Student: How does a binder grip a surface crowded with charged side chains, many of them acidic, with few hydrophobic ones between? That is the problem at this site on a winged helix-turn-helix transcriptional regulator from Gammaproteobacteria.

The target is: MTLIDPAIEGVDGNSPNEMSTQLLTRTLIHAFYWMDDGLQHYMQDQAGFSLPRAQSMMMICIGDGICRQSDVAKYLRITKQAVRQSVKELEAKGLVVIDPDPEDGRQKVLRFTDKGEEMRQVARFGLERLEQLLEQRIGQKNMRDLQRTLDMDWGSAPNAVDLRRGDNL

The starting 76-residue minibinder is: SEEEERRKQFREVLKLIRKFIKYYHKRIAGAKDAKEREKLRKKQDDKKDAEFKEYQRLQGDDLPALIEFMKKLMKS

Modelled complex:
Amino acid sequence: MTLIDPAIEGVDGNSPNEMSTQLLTRTLIHAFYWMDDGLQHYMQDQAGFSLPRAQSMMMICIGDGICRQSDVAKYLRITKQAVRQSVKELEAKGLVVIDPDPEDGRQKVLRFTDKGEEMRQVARFGLERLEQLLEQRIGQKNMRDLQRTLDMDWGSAPNAVDLRRGDNL
Amino acid sequence: SEEEERRKQFREVLKLIRKFIKYYHKRIAGAKDAKEREKLRKKQDDKKDAEFKEYQRLQGDDLPALIEFMKKLMKS
Repeated sequence: MTLIDPAIEGVDGNSPNEMSTQLLTRTLIHAFYWMDDGLQHYMQDQAGFSLPRAQSMMMICIGDGICRQSDVAKYLRITKQAVRQSVKELEAKGLVVIDPDPEDGRQKVLRFTDKGEEMRQVARFGLERLEQLLEQRIGQKNMRDLQRTLDMDWGSAPNAVDLRRGDNL
Repeated sequence: SEEEERRKQFREVLKLIRKFIKYYHKRIAGAKDAKEREKLRKKQDDKKDAEFKEYQRLQGDDLPALIEFMKKLMKS
């Protein structure tokens, strides 16, 4: 595969879906990179600050209320060690702290500092701008259809039994 | 320039975001019990969501209108 993916080049020009030979997984990965790159450009321009992708994903996770490090590891599908490393980096930047869980004081949760809360709110504005730009490029109907499809219940991640549906009866 | 004016306007939005956060930080720290703390956190969250929804309604374009909305929201 070349560095220039027809689906990526076509995002700006509303490329026809029937022209793509890409697997859906690859298309979703490129769409996510488009969104994250755009967010970091917005954050750098508007707030003078941006985050590496791993830290950005961690901030999103915490903002969604996933605040125990073990739960973050499970949600992001990374090791607990990788989570601890990202937490150290975010603490060093003054964006998060580790506090006692108010429901069980023996457990620890991640919380935003005031600086972290500011960055999260600016990031929400940035994501809205990105979605407006995408809607402008691909049209309102396509944007709504995309969001509707992504919001459908896809079920749990399939296991090996699910994937053997083609077995003889 | 128009670009320069919009940057100044967004810096005002940032100042209001910081003011909101500091205000609720102090109020939550001064709450007499857990029930009052939870009410204040809920109120803060609702106001942050209202702020975002207004930005969304204005399509991120009319920053003076957003600033006016945020100032009114601070007083409520």

Tutor: Charged groups shed water reluctantly, so burying them generally calls for polar partners. The binder approaches with two helices. All structures and binding effects here are computed, not measured, and may be mistaken.

Student: True or false: Ile17Leu, in the first helix, changes binding very little.

Tutor: False; predicted binding improves. Both side chains rest against the target's Glu118 and Gln121, while binder Arg41 gains contact with target Arg111. Leucine's shape may simply fit better. This becomes the working design.

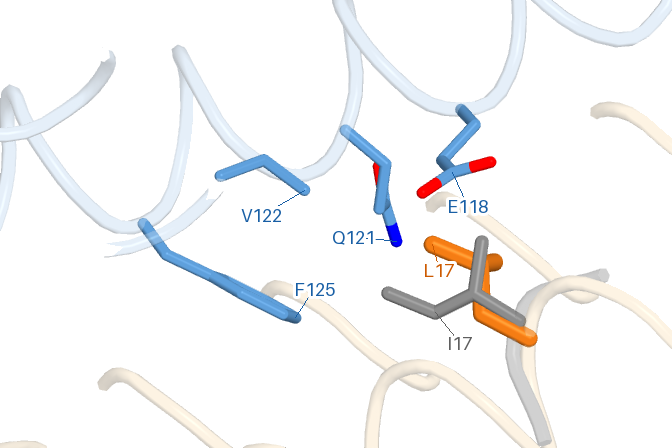
Ile17Leu beside target Glu118, Gln121, Val122 and Phe125, with the old side chain gray, the new orange and target residues blue. The close-ups each come from a single predicted structure, whose polar contacts are dashed; the text counts only contacts that most of the models share.

Student: What verdict would you give Ala34Glu, in the second helix?

Tutor: Neutral; modelled binding is flat. Glutamate reaches target Pro102 where alanine has no lasting partner, but binder Arg41 stops nestling against target Arg111. Alanine stays.

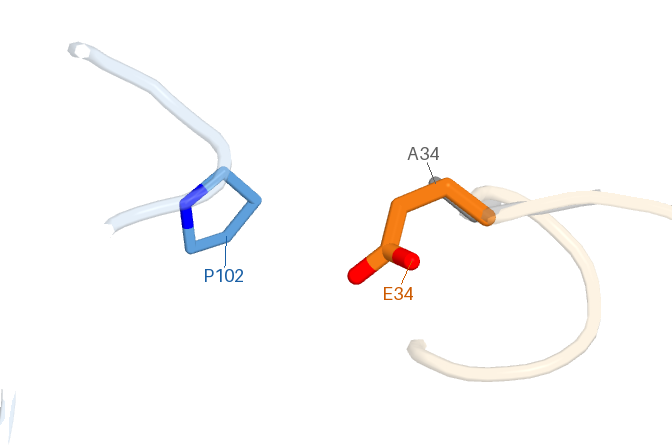
Ala34Glu near target Pro102.

Student: Characterise the effect of Ile21Tyr, in the first helix.

Tutor: Unfavourable: predicted binding suffers greatly. Tyrosine meets the same target residues, Asp114, Glu117 and Glu118, but binder Arg41 and Lys48 lose packing. Perhaps the bulky ring unsettles the wider fit.

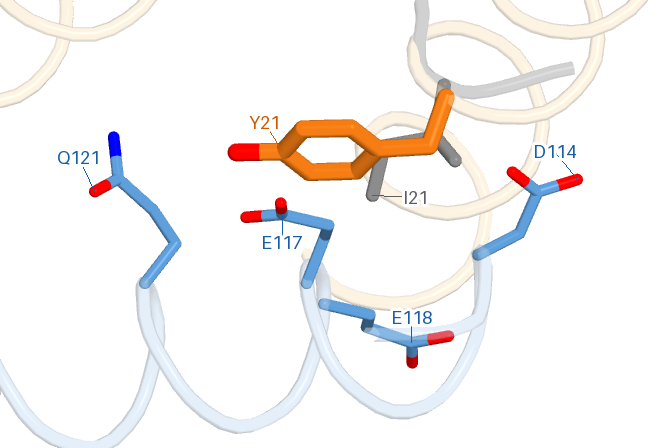
Ile21Tyr with target Asp114, Glu117, Glu118 and Gln121.

Student: True or false: combining Leu17Tyr, Arg18His and second-helix Glu38Gln makes little difference.

Tutor: False; computed binding deteriorates sharply, with no reliable placement on the target. In the working design, Leu17 lies against target Glu118 and Arg18 forms a salt bridge with it, while Glu38 merely grazes target Pro102 and Arg111. Losing that bridge could matter, but this variant cannot separate the changes.

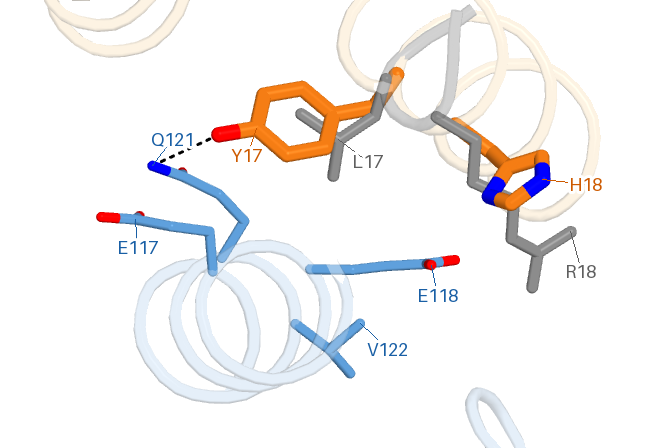
Leu17Tyr and Arg18His near target Glu117, Glu118, Gln121 and Val122.

Student: What is your verdict on Lys48Met and Glu51Asp in the second helix, with Gln59Asn in the following loop?

Tutor: Unfavourable; expected binding falls steeply, and the complex's geometry becomes uncertain. Beforehand, Lys48 pairs with target Glu117, Glu51 hydrogen-bonds to target Gln121, and Gln59's backbone bonds to target Arg129 and Gln132. Removing a charge and shortening two side chains may disrupt this network, though no single change can be blamed.

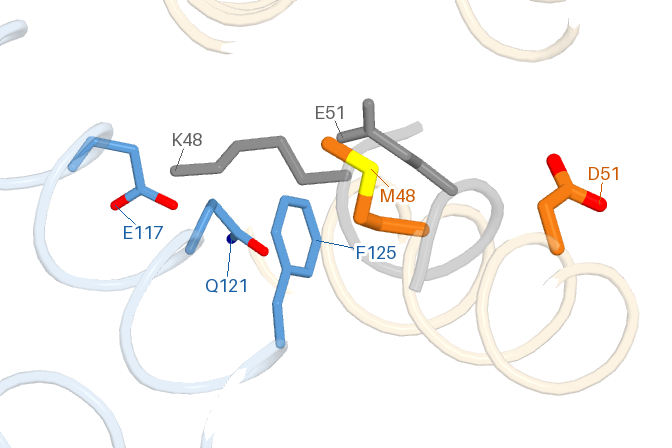
Lys48Met and Glu51Asp near target Glu117, Gln121 and Phe125.

Student: How would you characterise Arg41Lys, in the second helix?

Tutor: Unfavourable: modelled binding suffers. Arginine lies against target Arg111 despite their like charges, whereas lysine finds no stable partner. Flat guanidinium groups can stack, which may explain the preference.

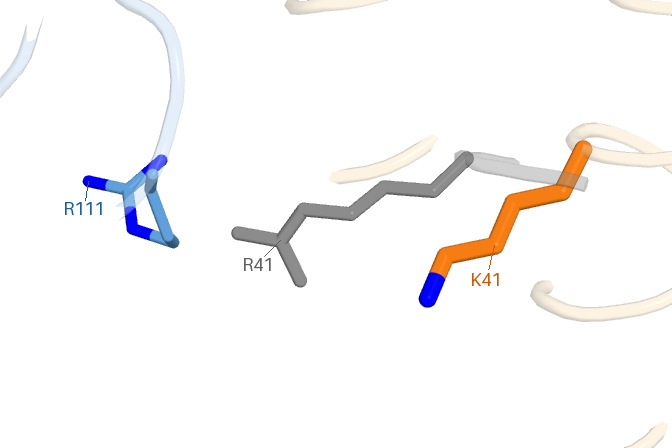
Arg41Lys near target Arg111.

Student: True or false: Gln56Asp, further along that helix, hardly affects binding.

Tutor: False; predicted binding deteriorates greatly. Glutamine hydrogen-bonds to target Glu128. Aspartate still touches that residue but replaces the bond with a nearby negative charge, probably causing repulsion.

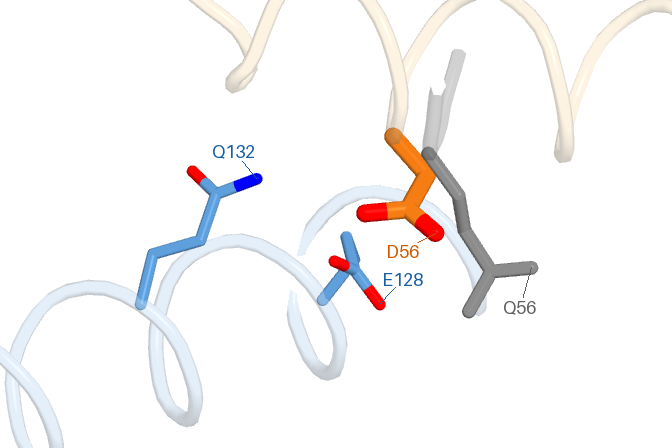
Gln56Asp with target Glu128 and Gln132.

Student: Your verdict on Asp61Glu, in the loop?

Tutor: Neutral; computed binding is about level. Either acid forms a salt bridge with target Arg129, so length seems unimportant. Aspartate stays.

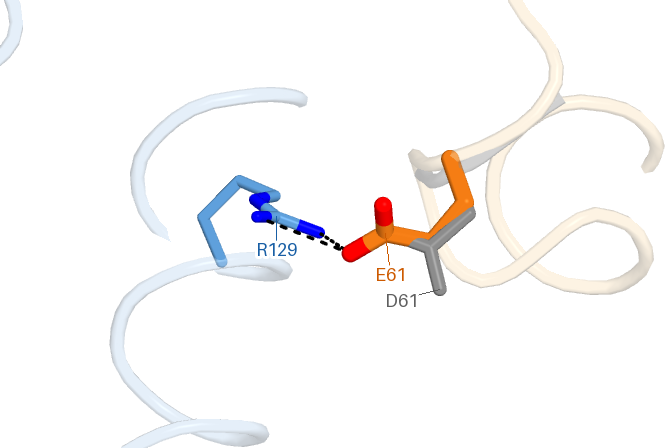
Asp61Glu beside target Arg129.

Student: Characterise the effect of Arg18Ile.

Tutor: Unfavourable: predicted binding suffers badly, and no dependable bound arrangement emerges. Isoleucine cannot reproduce arginine's salt bridge to target Glu118, suggesting that this pair anchors the helix.

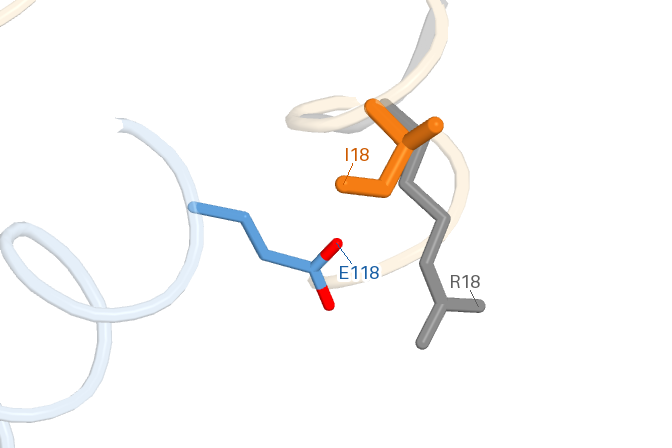
Arg18Ile, laid onto the working design's pose, near target Glu118.

Student: True or false: Arg7Lys, early in the first helix, changes binding very little.

Tutor: True, as modelled. The salt bridge to the target's Asp45 disappears without replacement, so it appears dispensable. The working design still keeps arginine.

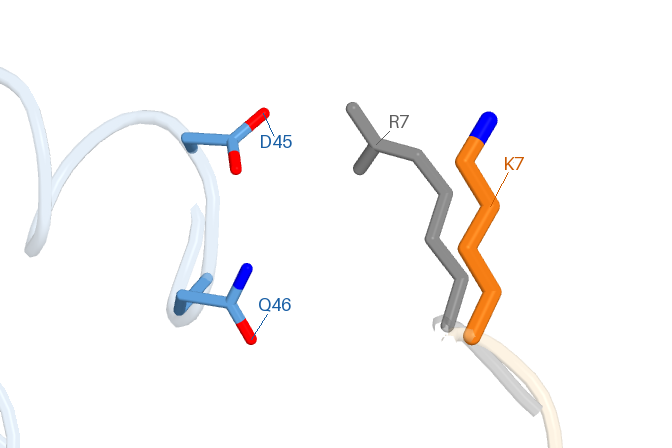
Arg7Lys near target Asp45 and Gln46.

Student: What verdict does Ile21Val get?

Tutor: Unfavourable; expected binding goes down. Valine still touches target Asp114 and Glu117, but both it and binder Leu17 lose target Glu118. Given the tyrosine result, isoleucine's intermediate size seems to suit this spot.

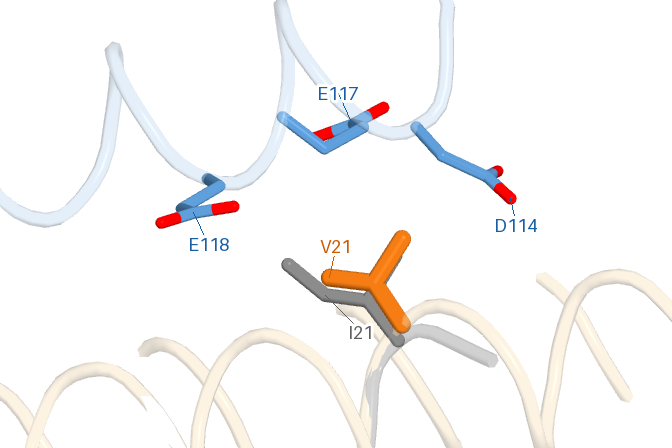
Ile21Val with target Asp114, Glu117 and Glu118.

Student: Characterise Arg18Val, Arg41Glu and Lys48Gln together.

Tutor: Unfavourable: computed binding suffers severely, and the binder cannot be placed with confidence. The original residues engage target Glu118, Arg111 and Glu117, respectively. Removing positive charges from beside an acidic surface is a plausible cause, though their individual shares are unknown.

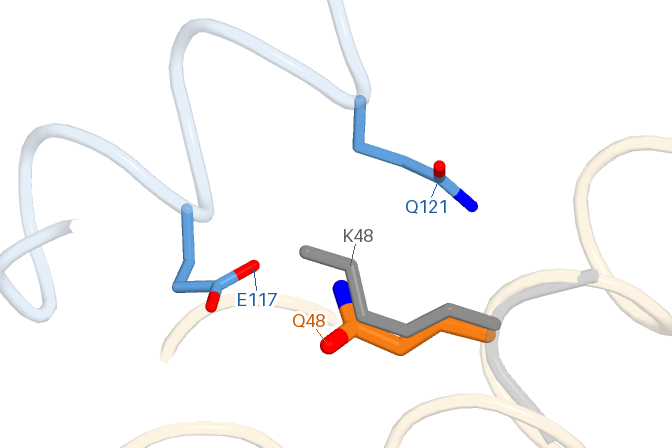
Lys48Gln, with the variant laid onto the working design's pose, near target Glu117 and Gln121.

Student: So the working design still carries only Ile17Leu. True or false: adding Gln44Met, in the second helix, makes little difference.

Tutor: False; predicted binding improves, and methionine is kept. Glutamine has no lasting contact, while methionine just brushes target Glu117. It may cover that residue's carbon stem, but so light a touch hardly explains the gain.

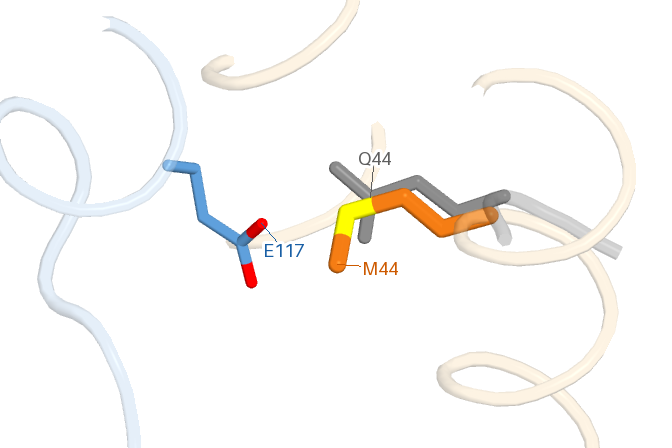
Gln44Met beside target Glu117.

Student: Your verdict on Gly30Lys, in the first helix?

Tutor: Neutral; modelled binding is flat, presumably because neither residue steadily engages the target. Glycine stays.

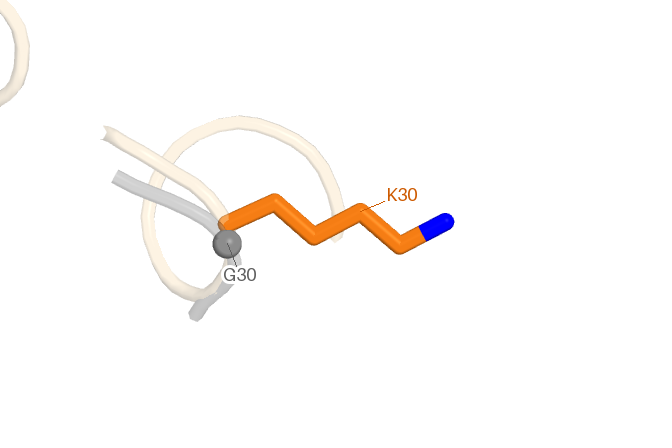
Gly30Lys, with no target residue close enough to draw.

Student: Characterise first-helix Leu16Phe combined with second-helix Lys48Ala and Tyr55Glu.

Tutor: Favourable: predicted binding improves, and all three enter the working design. Position 16 has no steady target contact either way. Ala48 gives up lysine's bonds to target Glu117 and Gln121 and sits against Gln121 and Phe125. Glu55 loses tyrosine's packing with target Phe125, Glu128 and Arg129.

The binder also shifts: its Ala34 backbone hydrogen-bonds to target Glu103, and its Arg37 meets target Pro102 and forms a salt bridge with Glu103. These gains may outweigh the losses, but no one change earns the credit. Lys48 is evidently replaceable in this setting.

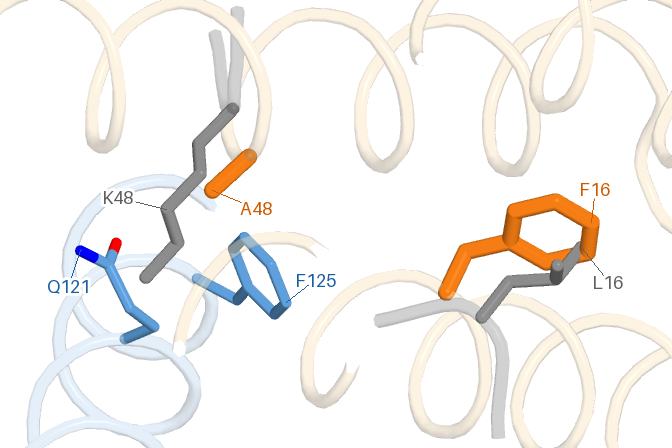
Lys48Ala and Leu16Phe, with the old binder laid onto the new pose and target Gln121 and Phe125 drawn.

Student: True or false: on this working design, Ala34Glu changes binding very little.

Tutor: False; computed binding deteriorates sharply. Alanine's packing and backbone bond with target Glu103 give way to two neighbouring negative charges. The shift has probably made a once tolerated change repulsive, and alanine stays.

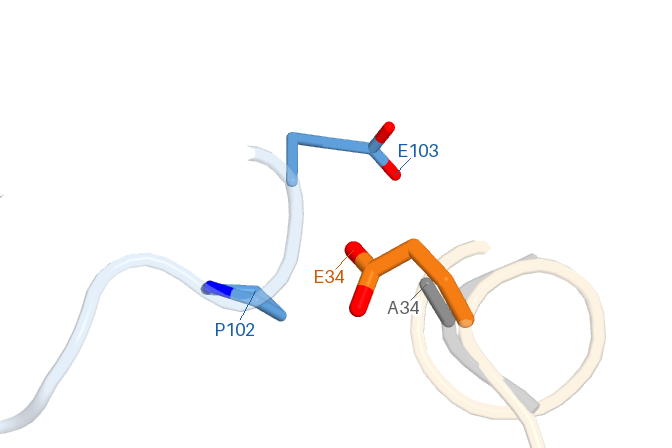
Ala34Glu, with the old binder laid onto the new pose, near target Pro102 and Glu103.

Student: What verdict would you give Asp45Asn, in the binder's second helix?

Tutor: Neutral; expected binding is about level. The salt bridge to target Arg120 becomes a hydrogen bond, the like-charge encounter with target Glu117 disappears, and contacts with target Gln121 and Arg124 persist. Loss and relief may cancel. Aspartate stays.

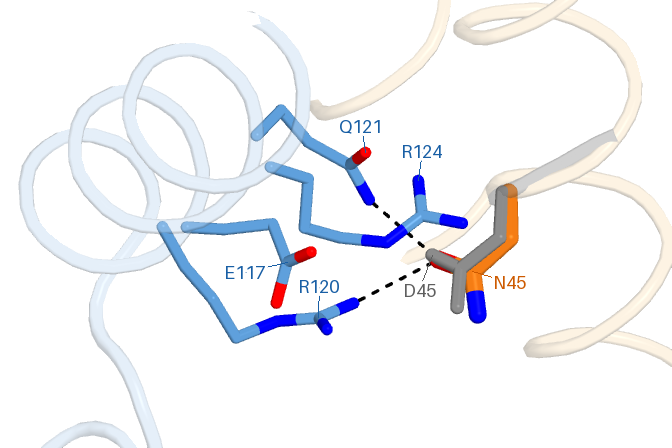
Asp45Asn with target Glu117, Arg120, Gln121 and Arg124.

Student: Which design comes out best overall?

Tutor: The one carrying Leu16Phe, Ile17Leu, Gln44Met, Lys48Ala and Tyr55Glu. It is predicted to bind far better than the start, with a confidently modelled interface.

Its sequence is: SEEEERRKQFREVLKFLRKFIKYYHKRIAGAKDAKEREKLRKKMDDKADAEFKEEQRLQGDDLPALIEFMKKLMKS

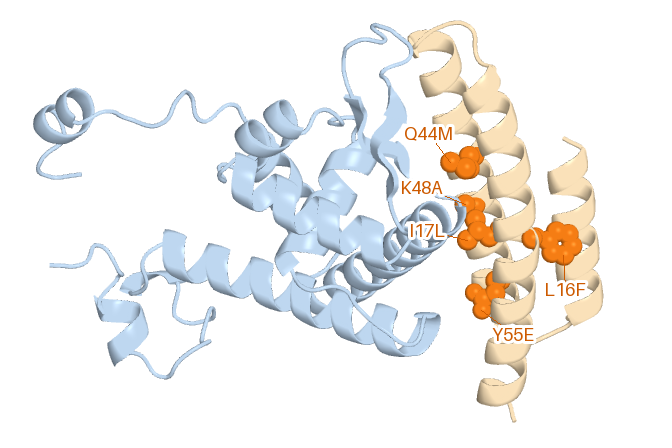
The final complex, with the target pale blue, the binder pale orange and side chains that differ from the start as orange spheres.

Student: What does this target want from a binder?

Tutor: On the first helix, the predictions favour Arg18 paired with target Glu118, flanked by aliphatic side chains of particular shape, Leu17 and Ile21. On the second, they favour methionine at 44 beside target Glu117 and, at least before the shift, arginine over lysine at 41 and a neutral hydrogen-bonding glutamine at 56. Binder Phe10 and Phe52 surround target Phe125, though no variant tests them. The shifted arrangement accommodates a small Ala48 and brings Ala34 and Arg37 to target Glu103.

The predictions argue against removing the charge at binder position 18, making 21 bulkier or smaller, and putting acids at 56 or 34 where they face the target's glutamates.